# Substitutions in a minibinder against a Bifidobacterium IrrE-like protein

The target is the IrrE N-terminal-like domain-containing protein from Bifidobacterium.

Target sequence: MGVLIEDRKFDGSQCGEYDPITRTAYIDPTMSMEQRACTLQHELIHAKHFDDGLRLLSREKEECLTRKETALALINPVDYMHAEDLYGGEPYAMAQELGITVSVLQDYRHWLHDNLTISS

Starting binder sequence: MPRMSEAERALYEIAQQAEDPDIRRRYAEAFAEARSNPAVRNSEEHREVMDELRDAVIDALVREARQ

Structure prediction before any mutation:
């Protein structure tokens, strides 16, 4: 794989970036431990996609796939069920219990919700 | 599976529609078993099964995205 990890402070809402030319994942060092870990997973999945030849996907489609993959990789569904029982679906408490960011949890929930429209 | 959470229902429905019906069925069965039995939920064997099924679901997502 050979992916370099470097610090970079970002403005606005951006938390990280993957540069496929230099094979470098940039992570904002001012973020919480959970945010840095989730962001790193996200950028490493970008690297995997480029290595697997997915670079022909549109930028939007590739980002959407990366977010889904990140959530599925970081959330065990059994642990999710336990957290849901403990906190009644409250997203901040669940994210804290699962050791992830609220954003990753919401990506997982959106993926679950979207798939409830699957025909029988 | 009459008493499923929203998360369990979504995963079950994906399992029914993935291109690999054996993987989908296994996921749905493992998910439901863990919901109903805390000893299974916390077992190392069950976690290994869920990890394998998670990887298969991710592979299906990637394959769908290439279409």
């Amino acid at each position: 794989m050979g992916v370099l990890i470097e610090d970079r402070k970002f403005d606005g809402s951006q938390c990280g970036e993957y540069d496929p030319i230099t094979r470098t994942a940039y992570i904002d060092p001012t973020m919480s431990m959970e945010q840095r870990a989730c962001t790193l997973q996200h950028e490493l999945i970008h690297a995997k996609h480029f290595d697997d030849g997915l670079r022909l996907l549109s930028r939007e489609k590739e980002e959407c796939l990366t977010r889904k993959e990140t959530a599925l990789a970081l959330i065990n569904p059994v642990d999710y069920m336990h957290a849901e029982d403990l906190y009644g679906g409250e997203p901040y408490a669940m994210a804290q219990e699962l050791g992830i960011t609220v954003s990753v949890l919401q990506d997982y929930r959106h993926w679950l919700h979207d798939n409830l429209t699957i025909s029988s | 599976m009459p008493r499923m959470s929203e998360a369990e229902r979504a995963l079950y429905e994906i399992a029914q529609q993935a291109e690999d019906p054996d993987i989908r069925r296994r996921y749905a069965e493992a998910f439901a078993e863990a919901r109903s039995n805390p000893a299974v939920r916390n077992s190392e064997e069950h976690r290994e099964v869920m990890d394998e099924l998670r990887d298969a679901v991710i592979d299906a997502l990637v394959r769908e995205a290439r279409q």

Nothing here is measured in an experiment: all structures and binding effects are computational predictions.

## Design 1: I14V/A34P

Q: Would I14V/A34P likely compromise the binder's hold on the target?

A: Unlikely; the predicted hold stays about the same. I14V shortens a side chain in helix 1, and A34P puts proline, a common helix breaker, in helix 2. Neither this design nor the starting one can be placed reliably on the target, so contacts explain nothing. The starting sequence remains the baseline.

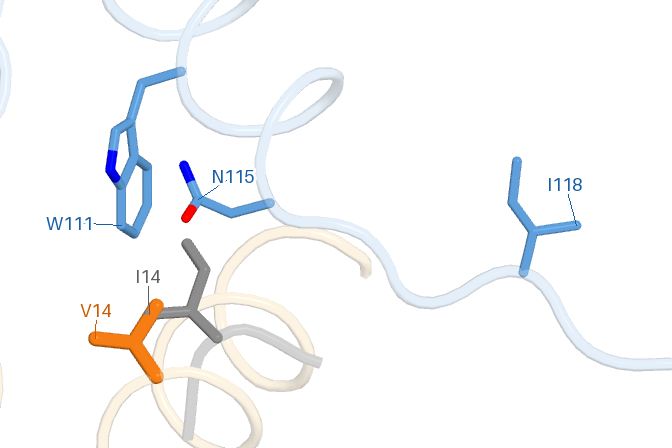
I14V, with the old side chain in gray, the new one in orange, and target W111, N115 and I118 in blue. Dashes in these pictures mark polar contacts in a single prediction; the text follows the consensus of the predictions, so the two can differ.

## Design 2: R41W

Q: In which direction does binding move with R41W?

A: Nowhere; predicted binding stays roughly flat. The tryptophan in helix 3 lies against target V78 and M81, whereas the baseline has no dependable placement. These nonpolar neighbors suit an aromatic ring, but the contact brings no clear advantage, and R41W is not kept.

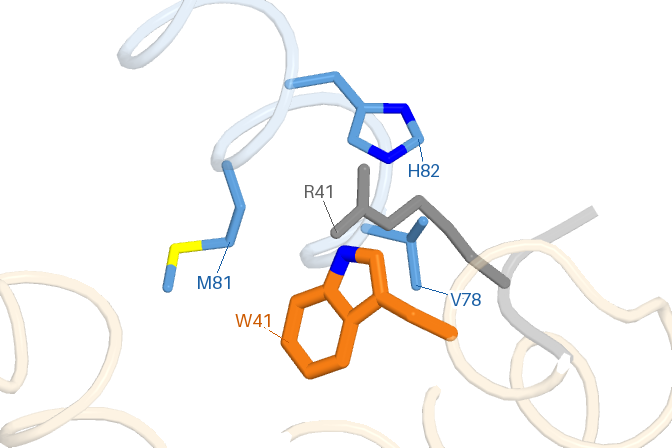
R41W with target V78, M81 and H82.

## Design 3: R54N/Q67Y

Q: Can R54N/Q67Y be regarded as beneficial for engaging the target?

A: Yes, it is predicted to be beneficial. The binder now takes a defined position, with N54 in helix 4 hydrogen bonding to the backbone of target L72 and resting against target P77. Y67, at the binder's tail, makes no lasting contact. That suggests the short amide matters more, although the substitutions are not separated. Both enter the baseline.

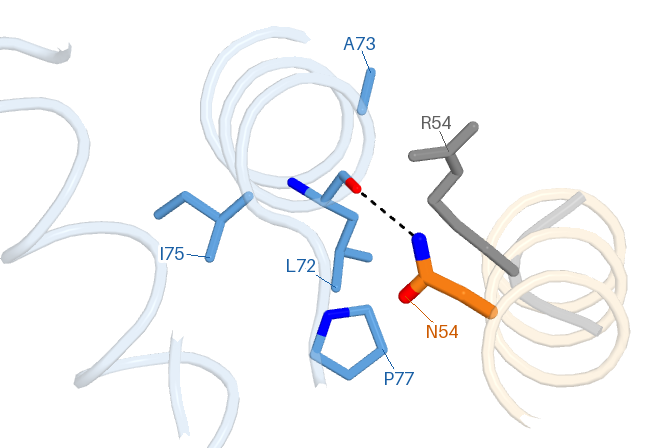
R54N with target L72, A73, I75 and P77.

## Design 4: E13R/N54R

Q: Is the E13R/N54R variant a weaker or stronger partner for the target?

A: Weaker, by prediction. In helix 1, E13 has no steady partner, while R13 hydrogen bonds to the backbone of target N115. R54 still touches target L72 but loses asparagine's backbone bond there and its contact with target P77. Those losses may outweigh the gain, and the baseline stands.

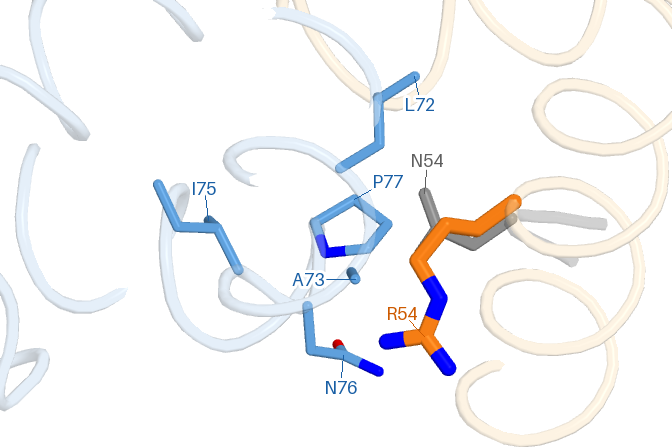
N54R with target L72, A73, I75, N76 and P77.

## Design 5: M50Y

Q: What happens to binding in the M50Y variant?

A: It is expected to go down. M50 in helix 4 sits against target P77 and V78; with tyrosine, the binder's placement becomes uncertain. Flexible methionine may fit this nonpolar patch better than a rigid ring does. M50 stays.

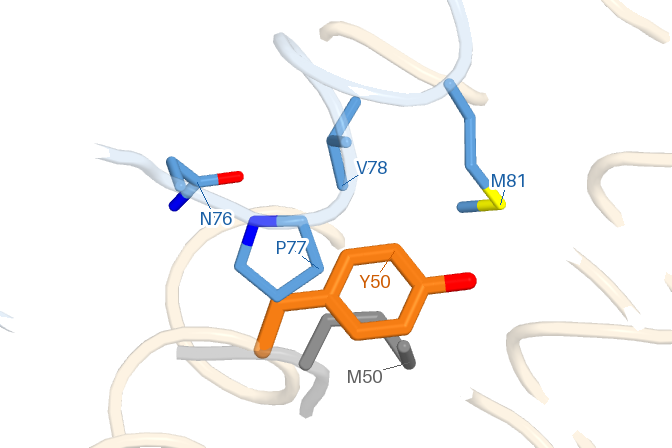
M50Y with target N76, P77, V78 and M81.

## Design 6: A7V/E13R

Q: I only have budget for variants that improve binding. Does A7V/E13R qualify?

A: It qualifies; predicted binding rises sharply. In helix 1, A7 touches only target Y80, while V7 also reaches target P77, M81 and L112, plausibly filling a hydrophobic hollow. R13 adds a hydrogen bond to the backbone of target N115.

Elsewhere, binder M50 gains target M81 and binder V57 gains target L72, while binder I14 leaves target W111 and N115. Neither substitution can take sole credit, and both join the baseline.

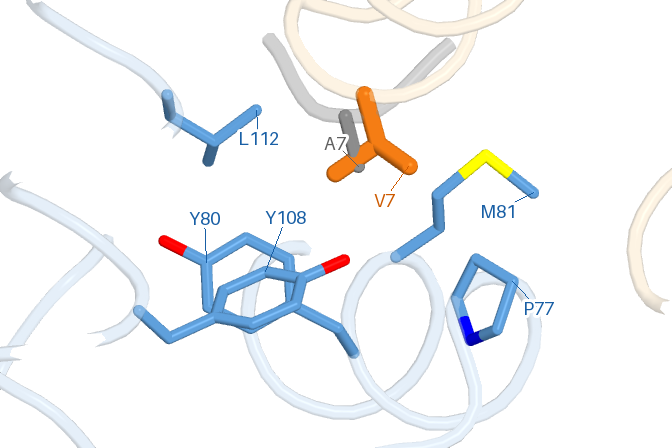
A7V with target P77, Y80, M81, Y108 and L112.

## Design 7: V62T/R66L

Q: Would V62T/R66L likely loosen the binder's hold?

A: Yes, the predicted hold is far weaker. In helix 4, V62 only grazes the target, whereas T62 hydrogen bonds to target K48 and E69. L66 touches target L54, as R66 does. Binder I14 and I58 gain contacts, but binder V57 loses target L72 and binder A65 loses target L65. The new bonds may not repay the cost of taking polar groups out of water, though either substitution could be responsible. Both are dropped.

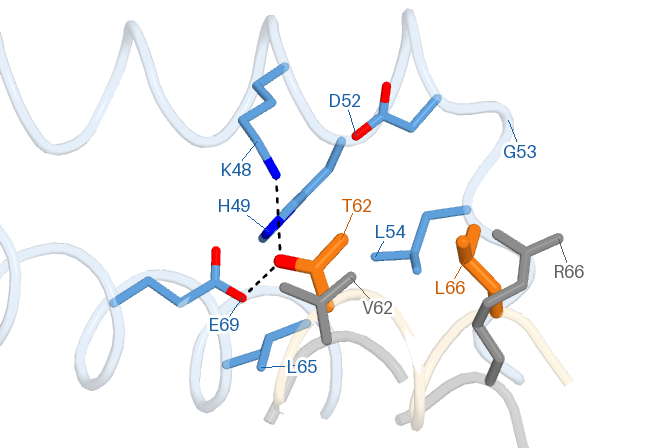
V62T/R66L with target residues including K48, L54, L65 and E69.

## Design 8: R9W

Q: Which way does binding move with R9W?

A: Steeply downward, in the prediction. R9 in helix 1 merely brushes target L116, yet with tryptophan the binder has no reliable placement. So slight a contact does not explain the drop. The baseline keeps R9.

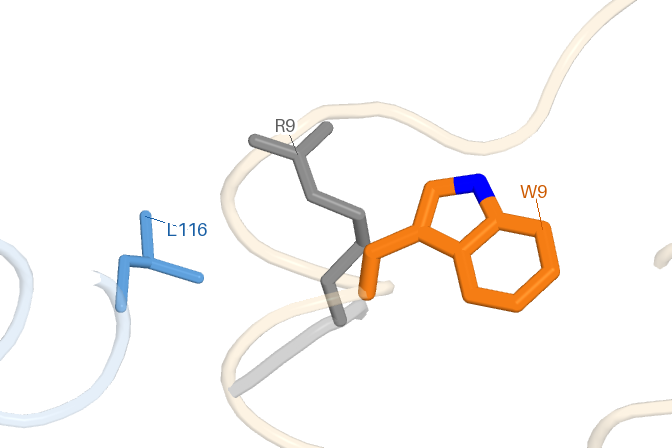
R9W laid onto the baseline's pose, with target L116.

## Design 9: N54R

Q: Can N54R alone be regarded as beneficial?

A: No, it is computed to be detrimental. Here arginine keeps the hydrogen bond to the backbone of target L72 and the contact with target P77, and also leans on that leucine. Farther along helix 4, binder A65 loses target L65. The longer side chain may disturb how the helix sits, so N54 stays.

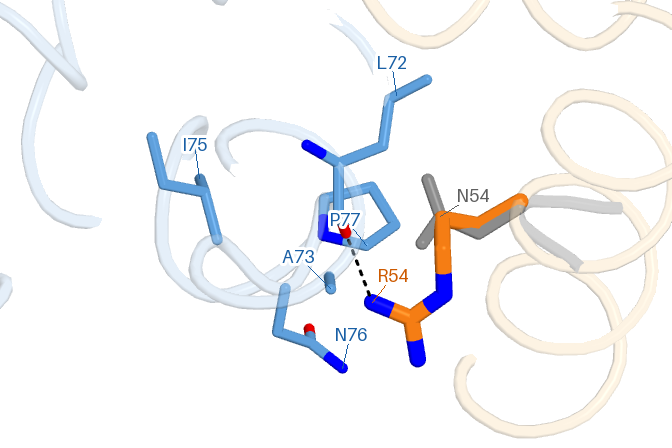
N54R with target L72, A73, I75, N76 and P77.

## Design 10: V57A

Q: Does V57A make a weaker or stronger partner?

A: Stronger, the prediction suggests. V57 in helix 4 touches target L72 and W111, and alanine keeps only the latter. In exchange, binder L11 reaches target W111 and binder L61 reaches target L72. A smaller side chain seems to let these leucines settle against the hydrophobic surface. V57A joins the baseline.

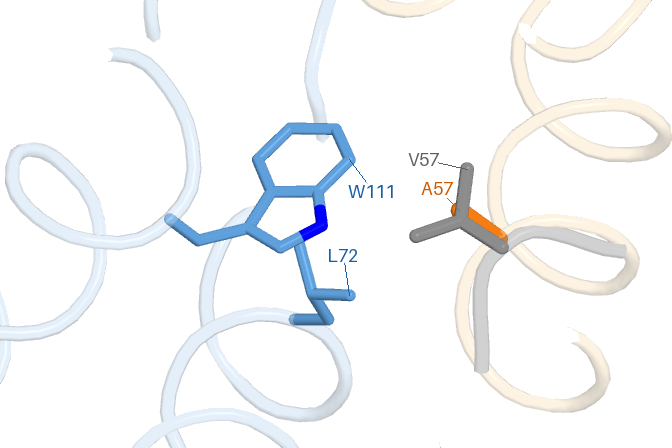
V57A with target L72 and W111.

## Design 11: R13L/L61Q

Q: What happens to binding with R13L/L61Q?

A: It is predicted to fall a long way. L13 touches target L116 but gives up arginine's bond to the backbone of target N115. In helix 4, L61 lies against target K68, L72 and W111, of which Q61 retains only W111. Losing either the hydrogen bond or the nonpolar packing could account for the fall. Neither substitution is kept.

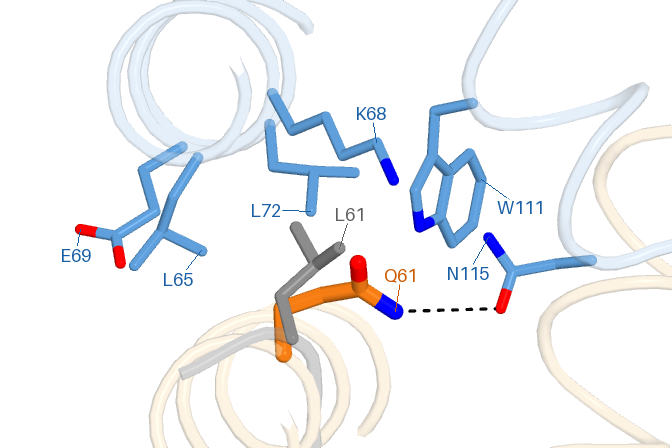
L61Q with target residues including K68, L72 and W111.

## Design 12: N54W

Q: If I can only afford variants that improve binding, does N54W qualify?

A: It doesn't; computed binding drops sharply. Tryptophan preserves asparagine's interactions and adds packing against target L72, Y108 and W111. Around it, binder I14 and L61 gain contacts, but binder L11, M50 and I58 lose target W111, P77 and E69, respectively. The bulky ring appears to win its own contacts at the expense of the wider fit. N54 stays.

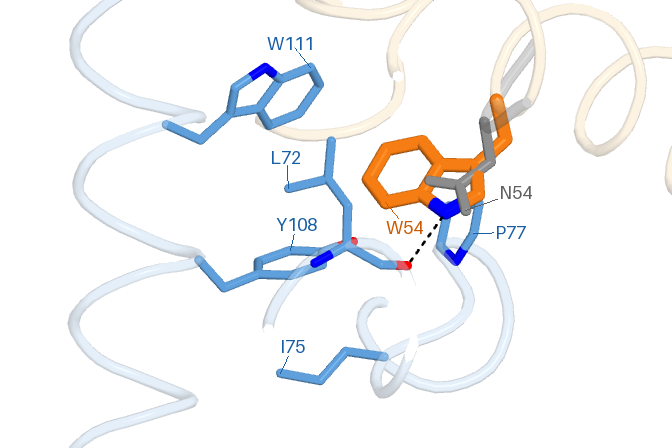
N54W with target L72, I75, P77, Y108 and W111.

## Design 13: S5I/M50W

Q: Would S5I/M50W likely compromise the hold on the target?

A: Yes, the modelled hold weakens greatly. S5, in the loop before helix 1, touches target M81, while I5 finds no stable partner. M50 spans target P77, V78 and M81, but W50 reaches only V78. Binder L61 loses target L72 and W111, and binder R3 moves against target Y80 and E84, near the like charge of target R109. The binder seems to shift, with neither substitution isolated as the cause. Both are discarded.

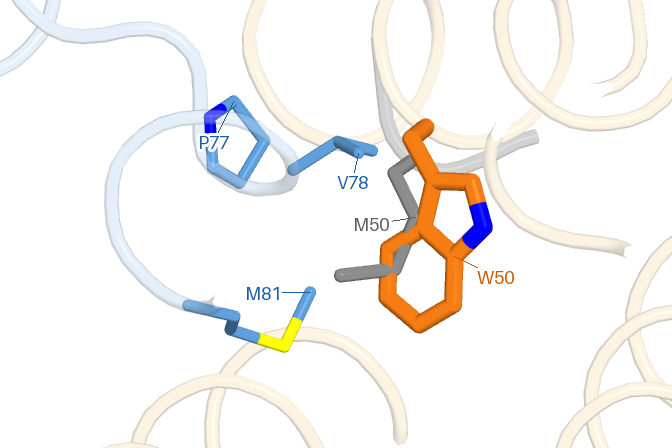
M50W with target P77, V78 and M81.

## Design 14: N54W/L61V

Q: In which direction does binding move with N54W/L61V?

A: Far downward, by prediction. In the baseline, binder N54 and L61 both engage target L72; the variant has no trustworthy placement. N54W is already very costly alone, so the shorter V61 offers no rescue, and its own effect is unknown. The baseline is unchanged.

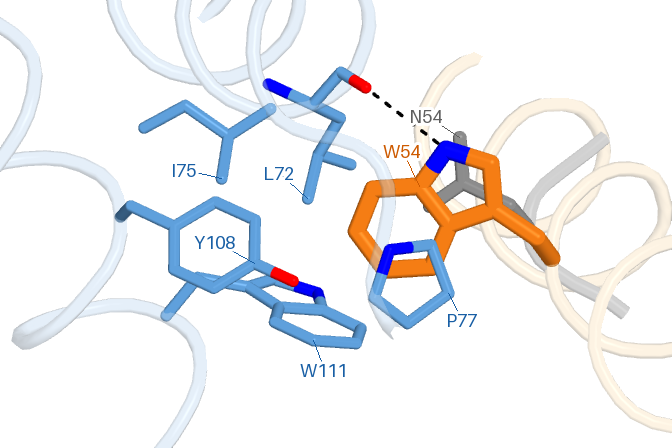
N54W with target L72, I75, P77, Y108 and W111.

## Design 15: S5V

Q: Can S5V be considered beneficial for engaging the target?

A: No, it is predicted to be highly detrimental. Serine contacts target M81, while valine leaves the binder's position unresolved. Together with the design containing S5I, this suggests that branched nonpolar residues suit the spot poorly, perhaps because serine can cap the start of helix 1. S5 is retained.

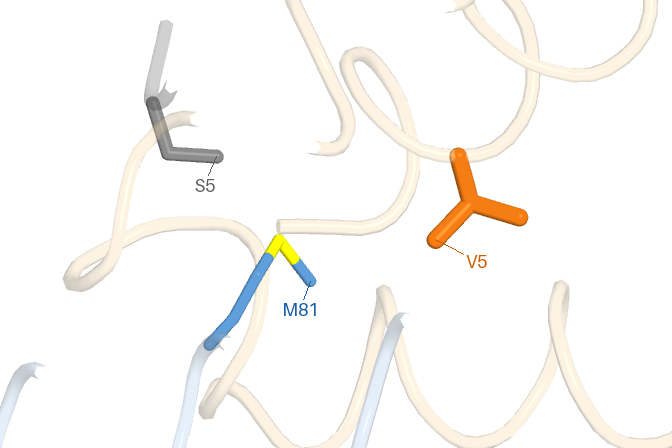
S5V laid onto the baseline's pose, with target M81.

## Design 16: I58V

Q: Is the I58V variant a weaker or stronger partner?

A: Apparently neither; predicted binding is about the same. Both residues rest against target E69 and L72 from helix 4, so isoleucine's extra carbon seems to add little. The baseline keeps I58.

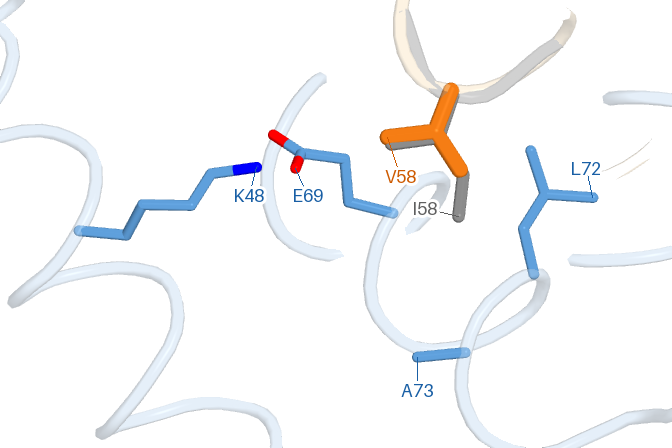
I58V with target K48, E69, L72 and A73.

## Design 17: V7F/E8H

Q: What happens to binding in the V7F/E8H variant?

A: It is expected to drop steeply. F7 keeps valine's contacts with target P77, Y80, M81 and L112 but loses target Y108. H8 touches target M81, as E8 does. Binder A10 trades target W111 for L116, and binder L61 loses target L72. Binder I14 gains target W111 and binder E6 escapes the like charge of target E84, evidently without compensating. Phenylalanine may overfill the hollow, although E8H could contribute. Neither is kept.

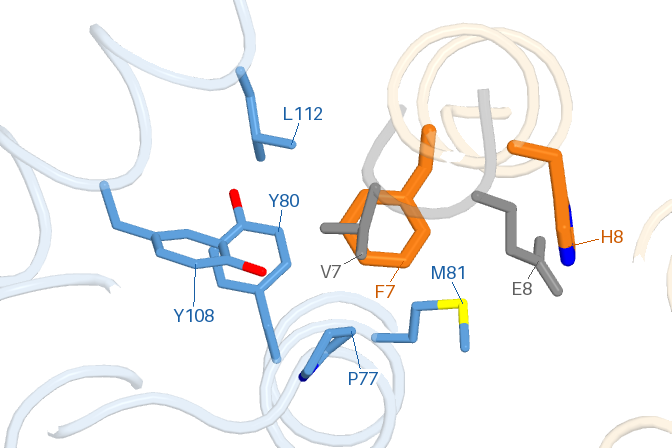
V7F/E8H with target P77, Y80, M81, Y108 and L112.

## Design 18: N54V/V62M

Q: My budget covers only variants that improve binding. Does N54V/V62M qualify?

A: It doesn't; predicted binding goes down. V54 touches target L72 and P77, but its side chain cannot form asparagine's hydrogen bond. M62 settles against target H49, L54 and L65, where valine only skims the surface, and binder L61 loses target L72. The missing bond is a plausible but unisolated cause. The baseline stands.

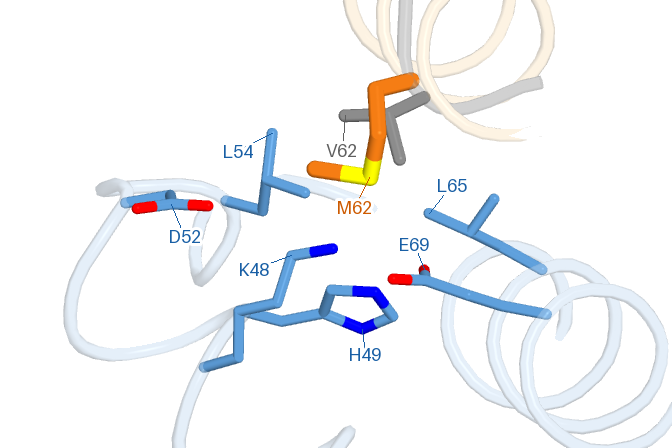
V62M with target residues including H49, L54, L65 and E69.

## The resulting binder

Design 10 is the best overall. It carries A7V/E13R/R54N/V57A/Q67Y, has a confidently modelled interface, and is predicted to bind far better than the start.

Final sequence: MPRMSEVERALYRIAQQAEDPDIRRRYAEAFAEARSNPAVRNSEEHREVMDELNDAAIDALVREARY

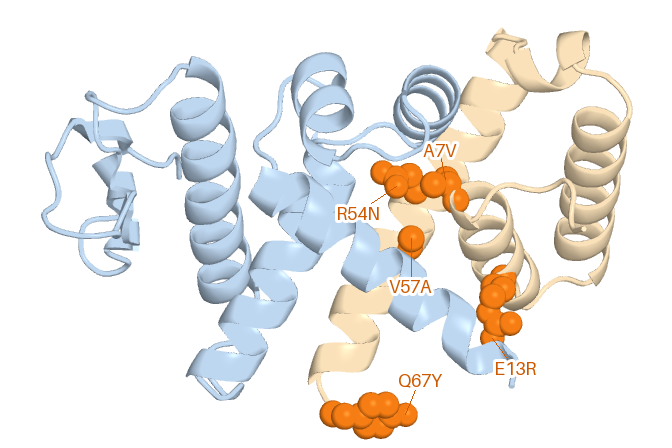
The whole final complex, with the target pale blue, the binder pale orange, and side chains that differ from the start as orange spheres.

## What this target wants from a binder

The predictions favor modest nonpolar side chains on helices 1 and 4. Binder V7 fits among target P77, Y80, M81, Y108 and L112, and flexible binder M50 covers target P77, V78 and M81. Binder L11 and L61 meet target W111, with a small alanine at 57 apparently making room. Position 58 accepts isoleucine or valine.

They also favor hydrogen bonds to the target's backbone, from a compact asparagine at 54 to target L72 and, less certainly, from arginine at 13 to target N115. Binder R47 and D51 bond to target N76, and R47 forms a salt bridge with target D79, though neither position is varied.

The predictions disfavor arginine or tryptophan at binder position 54, aromatic rings at 50, tryptophan at 9 and branched nonpolar residues at 5. Phenylalanine at 7 and replacements at 8, 61, 62 and 66 are suspect, but are tested only in pairs. Overall, the favored side chains are those that preserve their neighbors' packing, even when a larger one would touch more of the target.